The target is a BLUF domain-containing protein from Nitrosomonadales.

Target sequence: MPNVYQLIYLSRLAETSSPACVAEIVRAARQRNLAFHINSLLVFDGWRFCQTLEGEYAVVCDLADRIRRDERHTGFRVLHQAESSAENLFGRSSPDYALSYDDSLGDLEAVRGPETLVLLSGLLPRLDREPARPDL

Starting antibody Fv, numbered sequentially along each chain: VH: QVQLVQSGAEVKKPGASVKVSCKASGYNTNFFVVHWVRQAPGQGLEWMGRIDTIFGDTKYAPRLQDRVTMTRDTSTSTVYMELSSLRSEDTAVYYCASALKRSYYWGQGTTVTVSS VL: DVVMTQSPLSLPVTLGQPASISCKSSQSLLYSNGNKYLNWFQQRPGQSPRRLIYQVSKRSPGVPDRFSGSGSGTDFTLKISRVEAEDVGVYYCLQYGKSYSLFGQGTRLEIK

Co-folded model of the target and the binder:
């Protein structure tokens, strides 16, 4: 399998935005992922985003820059990026988003680099990953 | 001053329905999950269910699943809890509750009285 | 069905003395990073509840440091190092699961 470029960032919902914008972000991300052959997982905990972006290097980097400039969030910070093998990827097929109901992304505020992968892997079993909306 | 403000007290007959509202007010209120909790007179707290304000996804307590419906109106930052086929044991104070960042807020409570 | 059981149900305490409230789950709440889905709430007489502790042991903003939470697996404890008059009320644990949340039956703390 060719190596996949993985980028993981943390950010905060802008104070001028409402949580309703997350639905728009998810819908747009699904269309984008199909068009650009990106796999992603978006996690929202009520005020923070954490997203993995996984795909071709140039595409992931361009997308991350567009996301960084999105005014619906602030404090965009890359936690980890590297070429990665399949076993470290989080952005496989549906579901492509998850909700955390108890402020659990806070553990990611103090980490950079490979420790991000460990913490995010430990978080996954506690996330609400069941879709309530029509899939895609 | 962030607040969850609920609709006023209601008196209902058995078999009727009640719909309680919960509205976020104050500066920059971005609640994403709202819980409903009730407390019968002299009793403890009972979790009824939750709704997310993003997609309107709901989870209900199994004991109430057949009678409870939660909805939201994103344009007014309001969520609703409707309980149908009311019985006298549904007499209680009904609360909404939600987190904002690390803080946790409760509504003032809405008394629902079910009497014949 | 998961059941959350609190003990004691009634807790008379002398002012200035410690208090301890137990909450037990009928099923394990363990995750890779501990028992993050257990909260404690306080309800003072005539008031809405307020959250004291979240994720087993983290104090909510504005909660005095005399309150502490601990535990793992099925067994959790709320401690008050020195009870004050304002601590009178009913204390509830809440298991906050993926599907359902469940309250304990409550512990009434009184000054005696």
């Amino acid at each position: 399998m060719p190596n996949v470029y993985q980028l993981i960032y943390l950010s905060r919902l802008a104070e001028t935005s409402s949580p309703a914008c997350v639905a728009e972000i998810v819908r747009a991300a699904r269309q984008r992922n199909l068009a650009f052959h990106i796999n992603s997982l978006l996690v929202f905990d009520g005020w923070r985003f954490c997203q993995t972006l996984e795909g071709e290097y140039a595409v992931v980097c361009d997308l991350a820059d567009r996301i960084r400039r999105d005014e619906r969030h602030t404090g965009f910070r890359v936690l980890h990026q590297a070429e990665s093998s399949a076993e470290n990827l989080f952005g496989r097929s549906s579901p492509d988003y998850a909700l955390s109901y108890d402020d659990s992304l806070g553990d990611l505020e103090a980490v950079r680099g490979p420790e991000t992968l460990v913490l995010l892997s430990g978080l996954l079993p506690r996330l609400d990953r069941e879709p309530a909306r029509p899939d895609l | 001053q962030v607040q969850l403000v609920q609709s006023g007290a209601e008196v209902k007959k058995p078999g009727a329905s009640v719909k309680v509202s919960c509205k976020a007010s104050g500066y920059n209120t971005n609640f994403f999950v709202v819980h409903w909790v009730r407390q019968a007179p002299g009793q403890g707290l009972e979790w009824m269910g939750r709704i997310d304000t993003i997609f309107g996804d709901t989870k209900y307590a199994p004991r109430l699943q057949d009678r409870v419906t939660m909805t939201r109106d994103t344009s007014t930052s309001t969520v609703y809890m409707e309980l149908s086929s009311l019985r006298s044991e549904d007499t209680a104070v009904y609360y909404c509750a939600s987190a904002l960042k690390r803080s946790y807020y409760w509504g003032q409570g809405t008394t629902v009285t079910v009497s014949s | 069905d998961v059941v959350m059981t609190q003990s004691p149900l009634s807790l008379p305490v002398t002012l200035g003395q410690p208090a301890s409230i137990s909450c037990k789950s009928s099923q394990s709440l363990l995750y890779s990073n501990g028992n993050k889905y257990l909260n404690w709430f306080q309800q003072r007489p005539g008031q809405s509840p307020r959250r004291l502790i979240y994720q087993v042991s983290k104090r909510s903003p504005g909660v005095p440091d005399r309150f502490s939470g601990s535990g793992s697996g099925t067994d959790f404890t709320l401690k008050i190092s020195r009870v004050e008059a304002e601590d009178v009320g009913v204390y509830y644990c809440l298991q906050y699961g993926k599907s359902y949340s469940l309250f304990g039956q409550g512990t009434r703390l009184e000054i005696k």

The structures, and every verdict on whether binding rises, falls or holds steady, are computed rather than measured.

## Candidate 1: heavy Lys101Gly

Heavy Lys101Gly, in CDR-H3, is predicted to impair binding severely. The lysine forms a salt bridge with target Glu15 and lies against target Trp47. Glycine supplies neither the charge nor the long aliphatic stem, which probably explains the loss, although the variant cannot be placed reliably on the target. The starting Fv remains the working design.

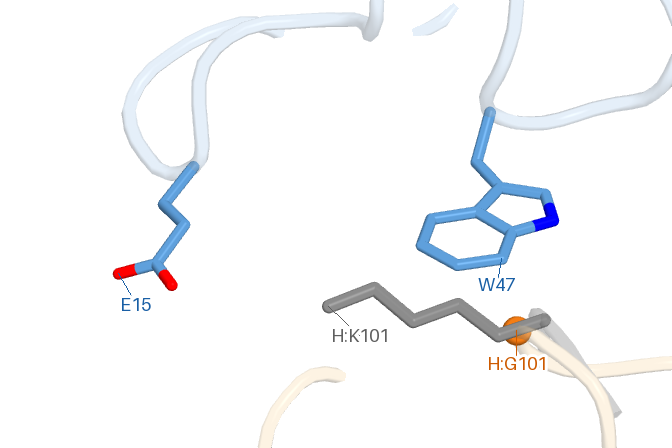
Heavy Lys101Gly, with the old side chain in gray, the new residue in orange, and target Glu15 and Trp47 in blue. Only one of the repeated predictions is pictured each time, with dashes for its possible hydrogen bonds; the text follows the consensus of the predictions, so the two can differ.

## Candidate 2: heavy Phe32Tyr and light Lys58Tyr

With heavy Phe32Tyr in CDR-H1 and light Lys58Tyr in CDR-L2, predicted affinity decreases sharply. Heavy Phe32 nestles among target Pro19, Phe44, Asp45, Gly46, Leu99 and Tyr101, where an added hydroxyl may not fit. Light Lys58 makes a salt bridge to target Asp107 that tyrosine cannot reproduce. No trustworthy model of the complex emerges, and either substitution could be responsible. Both are dropped.

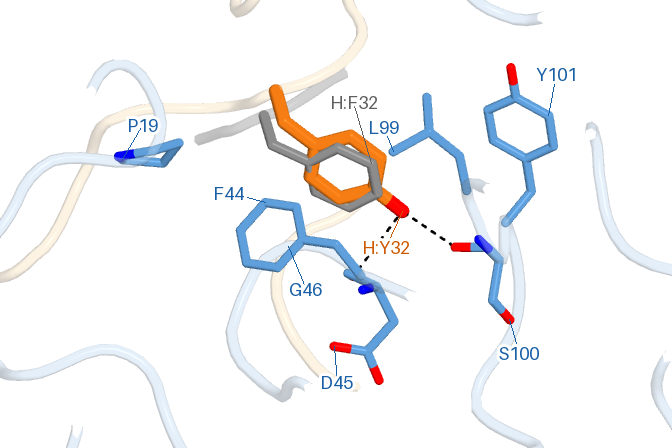
Heavy Phe32Tyr among target Pro19, Phe44, Asp45, Gly46, Leu99 and Tyr101.

## Candidate 3: light Tyr37Gly and Lys58Val

Combining light Tyr37Gly in CDR-L1 with light Lys58Val is predicted to be harmful. The tyrosine rests against target Arg126 and hydrogen-bonds to its backbone, whereas glycine only grazes it. Valine gives up the salt bridge to target Asp107. A new contact between light Tyr54 and target Asp103 apparently cannot offset these losses, and neither substitution is kept.

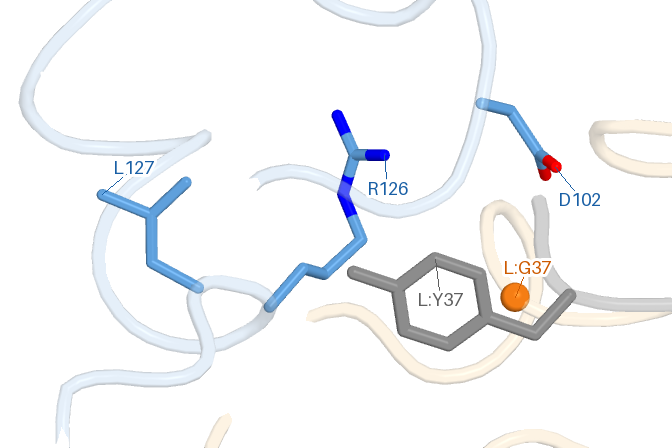
Light Tyr37Gly beside target Asp102, Arg126 and Leu127.

## Candidate 4: heavy Asn28Leu

Predicted affinity decreases with heavy Asn28Leu in CDR-H1. The asparagine amide hydrogen-bonds to target Glu15, while leucine, similar in size but nonpolar, finds no lasting partner. Heavy Phe32 also loses touch with target Pro19. The position seems to need a hydrogen-bond donor facing the carboxylate, and asparagine stays.

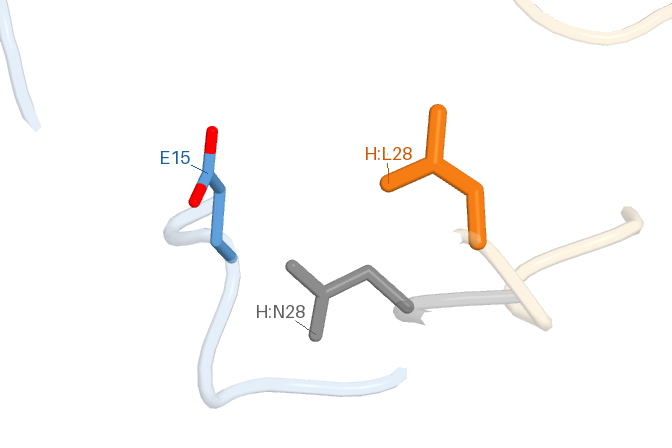
Heavy Asn28Leu with target Glu15.

## Candidate 5: heavy Ile54Lys

Heavy Ile54Lys, in CDR-H2, is predicted to be very harmful. Isoleucine sits on a hydrophobic patch made of target Pro19, Val22, Ala23 and Phe44. The lysine variant has no dependable modelled position, but burying a charge among nonpolar side chains is a likely cost. The working design is unchanged.

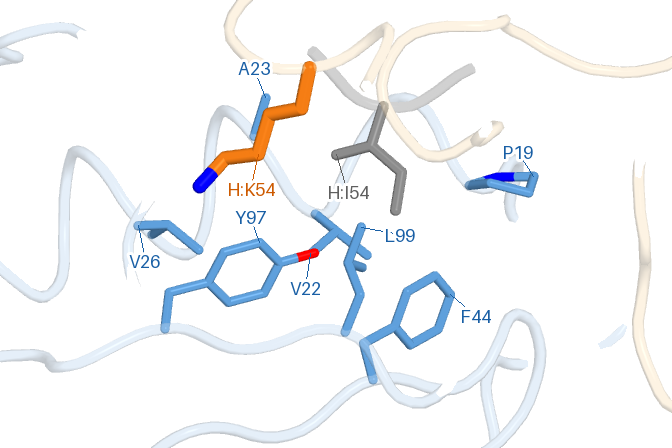
Heavy Ile54Lys with target residues including Pro19, Val22, Ala23 and Phe44.

## Candidate 6: heavy Ile54Val and Lys101Glu

Heavy Ile54Val together with heavy Lys101Glu brings a large decrease in predicted affinity. Valine trims a methyl group from the side chain on the hydrophobic patch, while glutamate puts a negative charge where lysine paired with target Glu15. Given candidate 1, the charge reversal is the likelier cause, but the pair does not separate the effects and its bound geometry is uncertain. It is discarded.

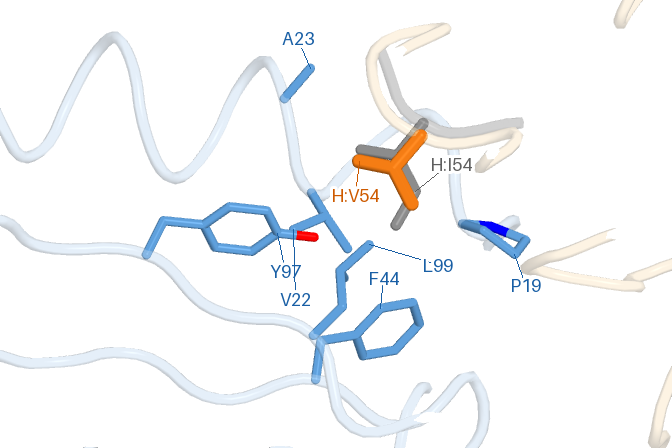
Heavy Ile54Val near target Pro19, Val22, Ala23, Phe44, Tyr97 and Leu99.

## Candidate 7: heavy Ile54Val and light Ser99Asp

Heavy Ile54Val, now paired with light Ser99Asp in CDR-L3, is predicted to improve binding. Valine keeps the isoleucine's hydrophobic partners and adds target Leu99. Light position 99 makes no consistent target contact as either serine or aspartate. Elsewhere, heavy Asn30 picks up target Ser18 and heavy Phe32 picks up target Ser100, while heavy Arg102 loses its salt bridge to target Asp103.

The gain cannot be assigned to either substitution alone, but valine is evidently tolerated, which points further to the glutamate in candidate 6. Both substitutions enter the working design.

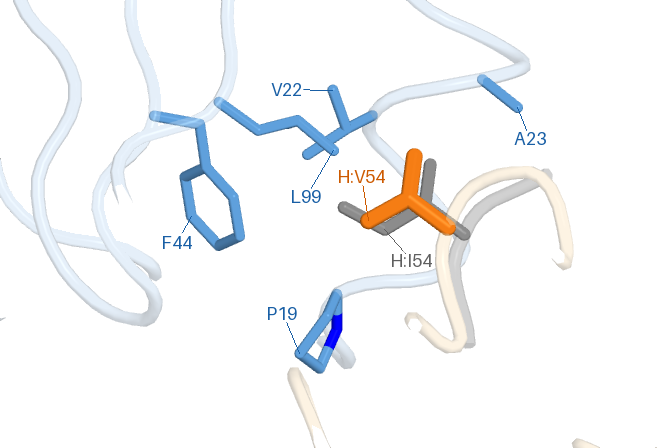
Heavy Ile54Val with target Pro19, Val22, Ala23, Phe44 and Leu99.

## Candidate 8: heavy Asn30Phe

Heavy Asn30Phe, in CDR-H1, leaves predicted affinity essentially unchanged. Asparagine touches target Ser18, and the larger ring also reaches target Leu13, Pro19, Val22 and Phe44. Heavy Thr74 gains contact with target Pro19, while heavy Phe32 loses target Ser100. The contacts do not explain why the broader packing brings no benefit. The working design keeps asparagine.

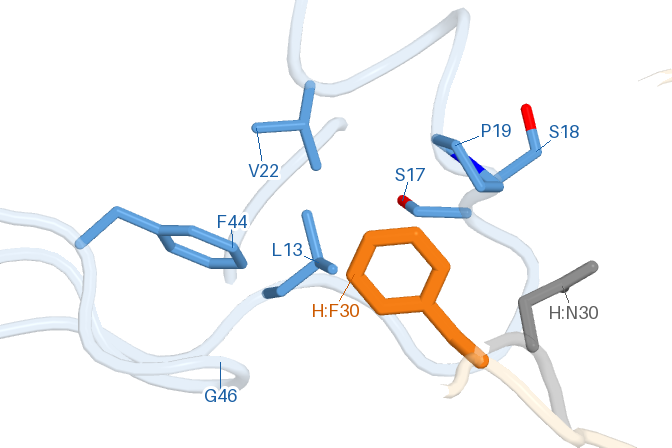
Heavy Asn30Phe among target Leu13, Ser18, Pro19, Val22 and Phe44.

## Candidate 9: light Tyr37Asp

Light Tyr37Asp is predicted to impair binding greatly. In the working design, the tyrosine lies against target Asp102 and Arg126. Aspartate trades that packing for a salt bridge to Arg126, and light Tyr96 loses target Asp102 as well. Heavy Arg50 switches from packing against target Tyr101 to hydrogen-bonding with it, and heavy Arg102 regains its bridge to target Asp103.

The new polar contacts seem a poor exchange for the ring, perhaps partly because the added carboxylate is near target Asp102. Tyrosine stays.

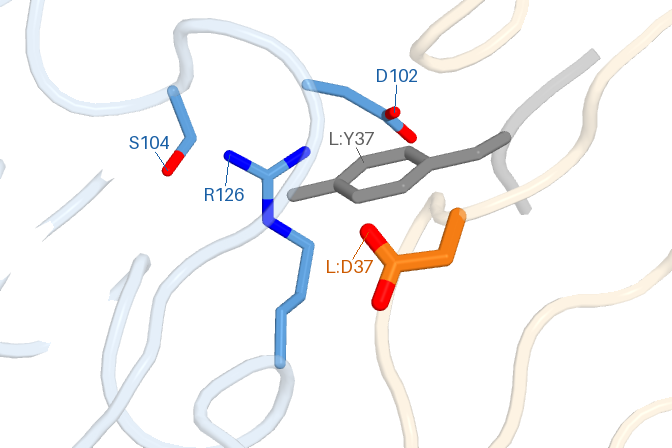
Light Tyr37Asp beside target Asp102, Ser104 and Arg126.

## Candidate 10: light Tyr96Phe

With light Tyr96Phe in CDR-L3, predicted affinity decreases. Tyrosine contacts target Asp102, but phenylalanine makes no persistent contact with the target, and light Gln55 packs against that aspartate instead. Only the hydroxyl differs, so its reach or polarity probably suits this acidic spot. The substitution is not adopted.

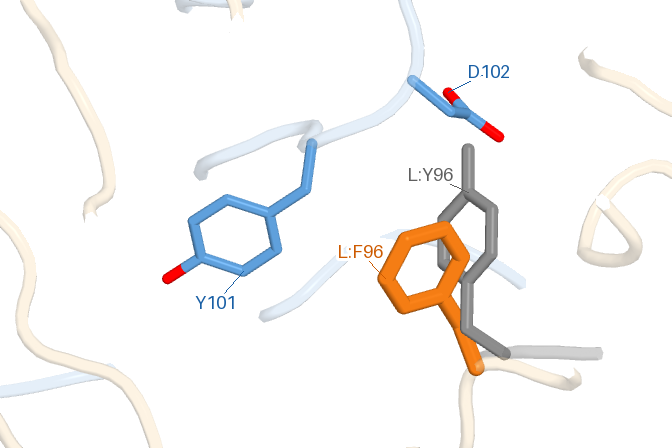
Light Tyr96Phe with target Tyr101 and Asp102.

## Candidate 11: heavy Lys101Gly

Heavy Lys101Gly, repeated on the current working design, is again predicted to be very harmful. This time the model shows what goes missing: the salt bridge to target Glu15 disappears, glycine scarcely reaches target Trp47, and neighbouring heavy Arg102 comes off that tryptophan too. Glycine's flexibility may loosen the loop in addition to removing the side chain. Lysine is retained.

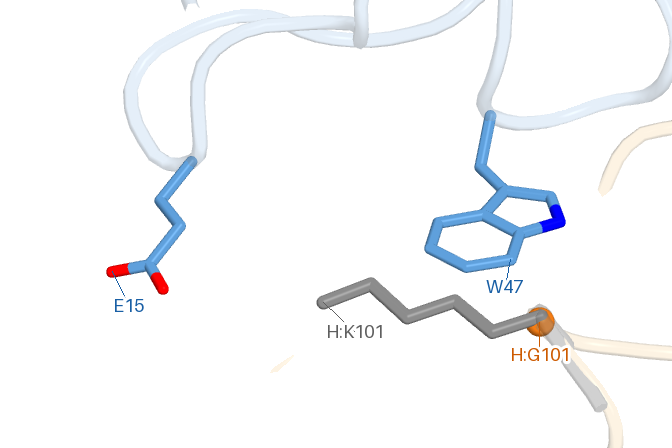
Heavy Lys101Gly next to target Glu15 and Trp47.

## Candidate 12: heavy Phe31Arg

Predicted affinity decreases steeply with heavy Phe31Arg in CDR-H1. The phenylalanine only brushes target Pro19, and the variant yields no reliable bound structure, so direct contacts do not account for the effect. The ring may support the loop that presents heavy Phe32, or a charge may be unwelcome beside the hydrophobic patch. Phenylalanine stays.

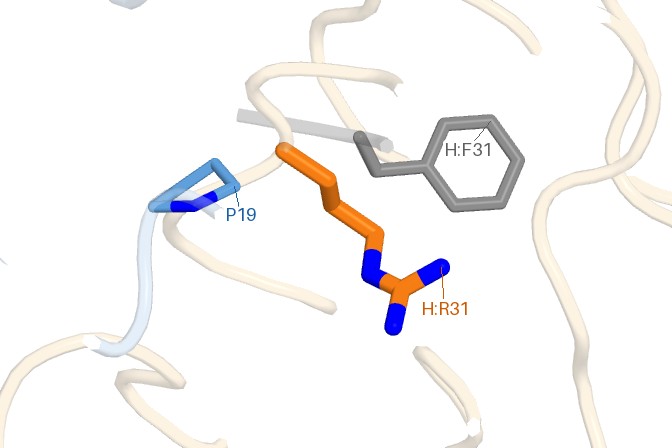
Heavy Phe31Arg with target Pro19.

## Candidate 13: heavy Ala99Arg

Heavy Ala99Arg, in CDR-H3, is predicted to be helpful. Alanine has no stable contact with the target, whereas arginine reaches far enough to hydrogen-bond to the backbones of target Asp45 and Asp102 and form a salt bridge with target Asp103. Light Arg51 also pairs with Asp103.

A guanidinium group is well suited to backbone carbonyls and carboxylates. Those gains appear to outweigh both the nearby positive charge of target Arg48 and the loss of light Gln55's hydrogen bond to the target Asp102 backbone. Heavy Arg99 joins the working design.

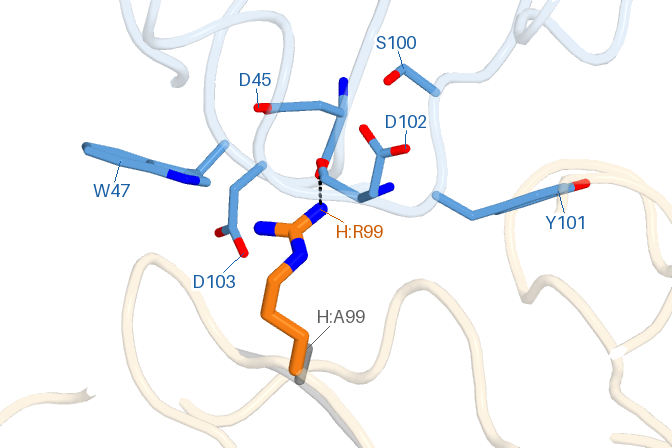
Heavy Ala99Arg among target Asp45, Trp47, Asp102 and Asp103.

## Candidate 14: heavy Asp52Met and light Tyr31Trp

Heavy Asp52Met in CDR-H2 plus light Tyr31Trp in CDR-L1 is predicted to impair binding. Methionine preserves the aspartate's packing against target Leu99 and Tyr101 but not its hydrogen bond to Tyr101. Heavy Arg50 also loses that tyrosine and its salt bridge to target Asp128.

On the light chain, tryptophan reaches target Arg126 where Tyr31 had no regular contact, and Tyr37 and Gln55 gain hydrogen bonds to the target. The heavy-chain losses may dominate, though neither substitution is tested alone. Both are left out.

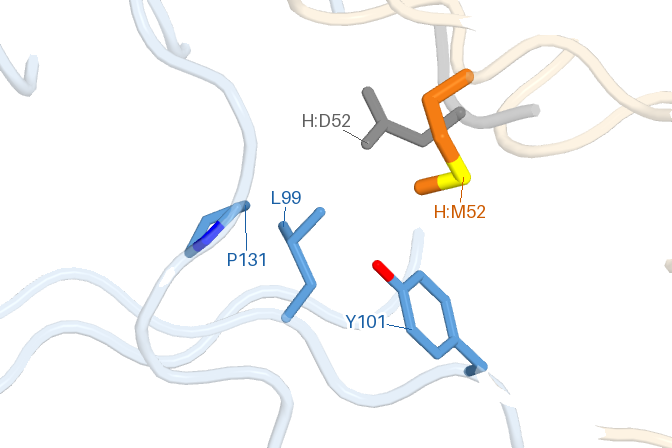
Heavy Asp52Met beside target Leu99, Tyr101 and Pro131.

## Candidate 15: heavy Asp52Pro

With heavy Asp52Pro, predicted affinity increases. Proline still rests against target Tyr101 but gives up the hydrogen bond to it and the contact with target Leu99. The bridge from heavy Arg50 to target Asp128 goes too, as does heavy Val54's contact with target Val22. In return, heavy Asp57 gains backbone hydrogen bonds with target Tyr101 and Asp128 and settles against the latter.

Proline's constrained backbone may favor a CDR-H2 shape that allows these bonds. Candidate 14 suffers similar losses without this compensation, which could explain the contrast. Proline is carried forward.

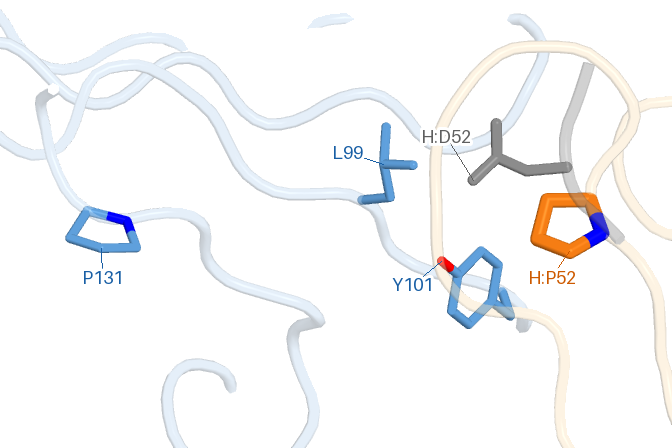
Heavy Asp52Pro beside target Leu99, Tyr101 and Pro131.

## What the predictions favor

Candidate 15 is the best design overall. It carries heavy Asp52Pro, Ile54Val and Ala99Arg with light Ser99Asp, and its predicted affinity is far higher than that of the starting Fv.

Final sequence: VH: QVQLVQSGAEVKKPGASVKVSCKASGYNTNFFVVHWVRQAPGQGLEWMGRIPTVFGDTKYAPRLQDRVTMTRDTSTSTVYMELSSLRSEDTAVYYCASRLKRSYYWGQGTTVTVSS VL: DVVMTQSPLSLPVTLGQPASISCKSSQSLLYSNGNKYLNWFQQRPGQSPRRLIYQVSKRSPGVPDRFSGSGSGTDFTLKISRVEAEDVGVYYCLQYGKDYSLFGQGTRLEIK

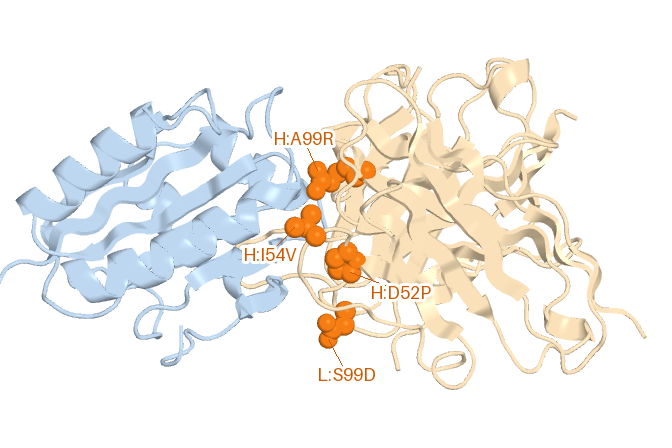
The final complex, with the target in pale blue, the binder in pale orange and side chains that differ from the start as orange spheres.

The predictions favor positive charges and hydrogen-bond donors facing the target's acidic residues. Heavy Lys101 and Asn28 engage target Glu15, with the lysine also lying against target Trp47. Heavy Arg99 reaches target Asp103 and the nearby backbone. Light Lys58 pairs with target Asp107, although its contribution is never isolated.

Along the target's nonpolar surface from Pro19 to Ala23, and at its Phe44, Leu99 and Tyr101, the favored design uses aromatic heavy Phe32 and Phe55, a small branched residue at heavy 54 and proline at heavy 52. On the light chain, the models prefer tyrosine both at 37, against target Arg126, and at 96, against target Asp102.

They argue against a positive charge at heavy 31 or 54, removing or reversing the charge at heavy 101, stripping the polar group from heavy 28 or light 96, and giving up the ring at light 37, even in exchange for a salt bridge.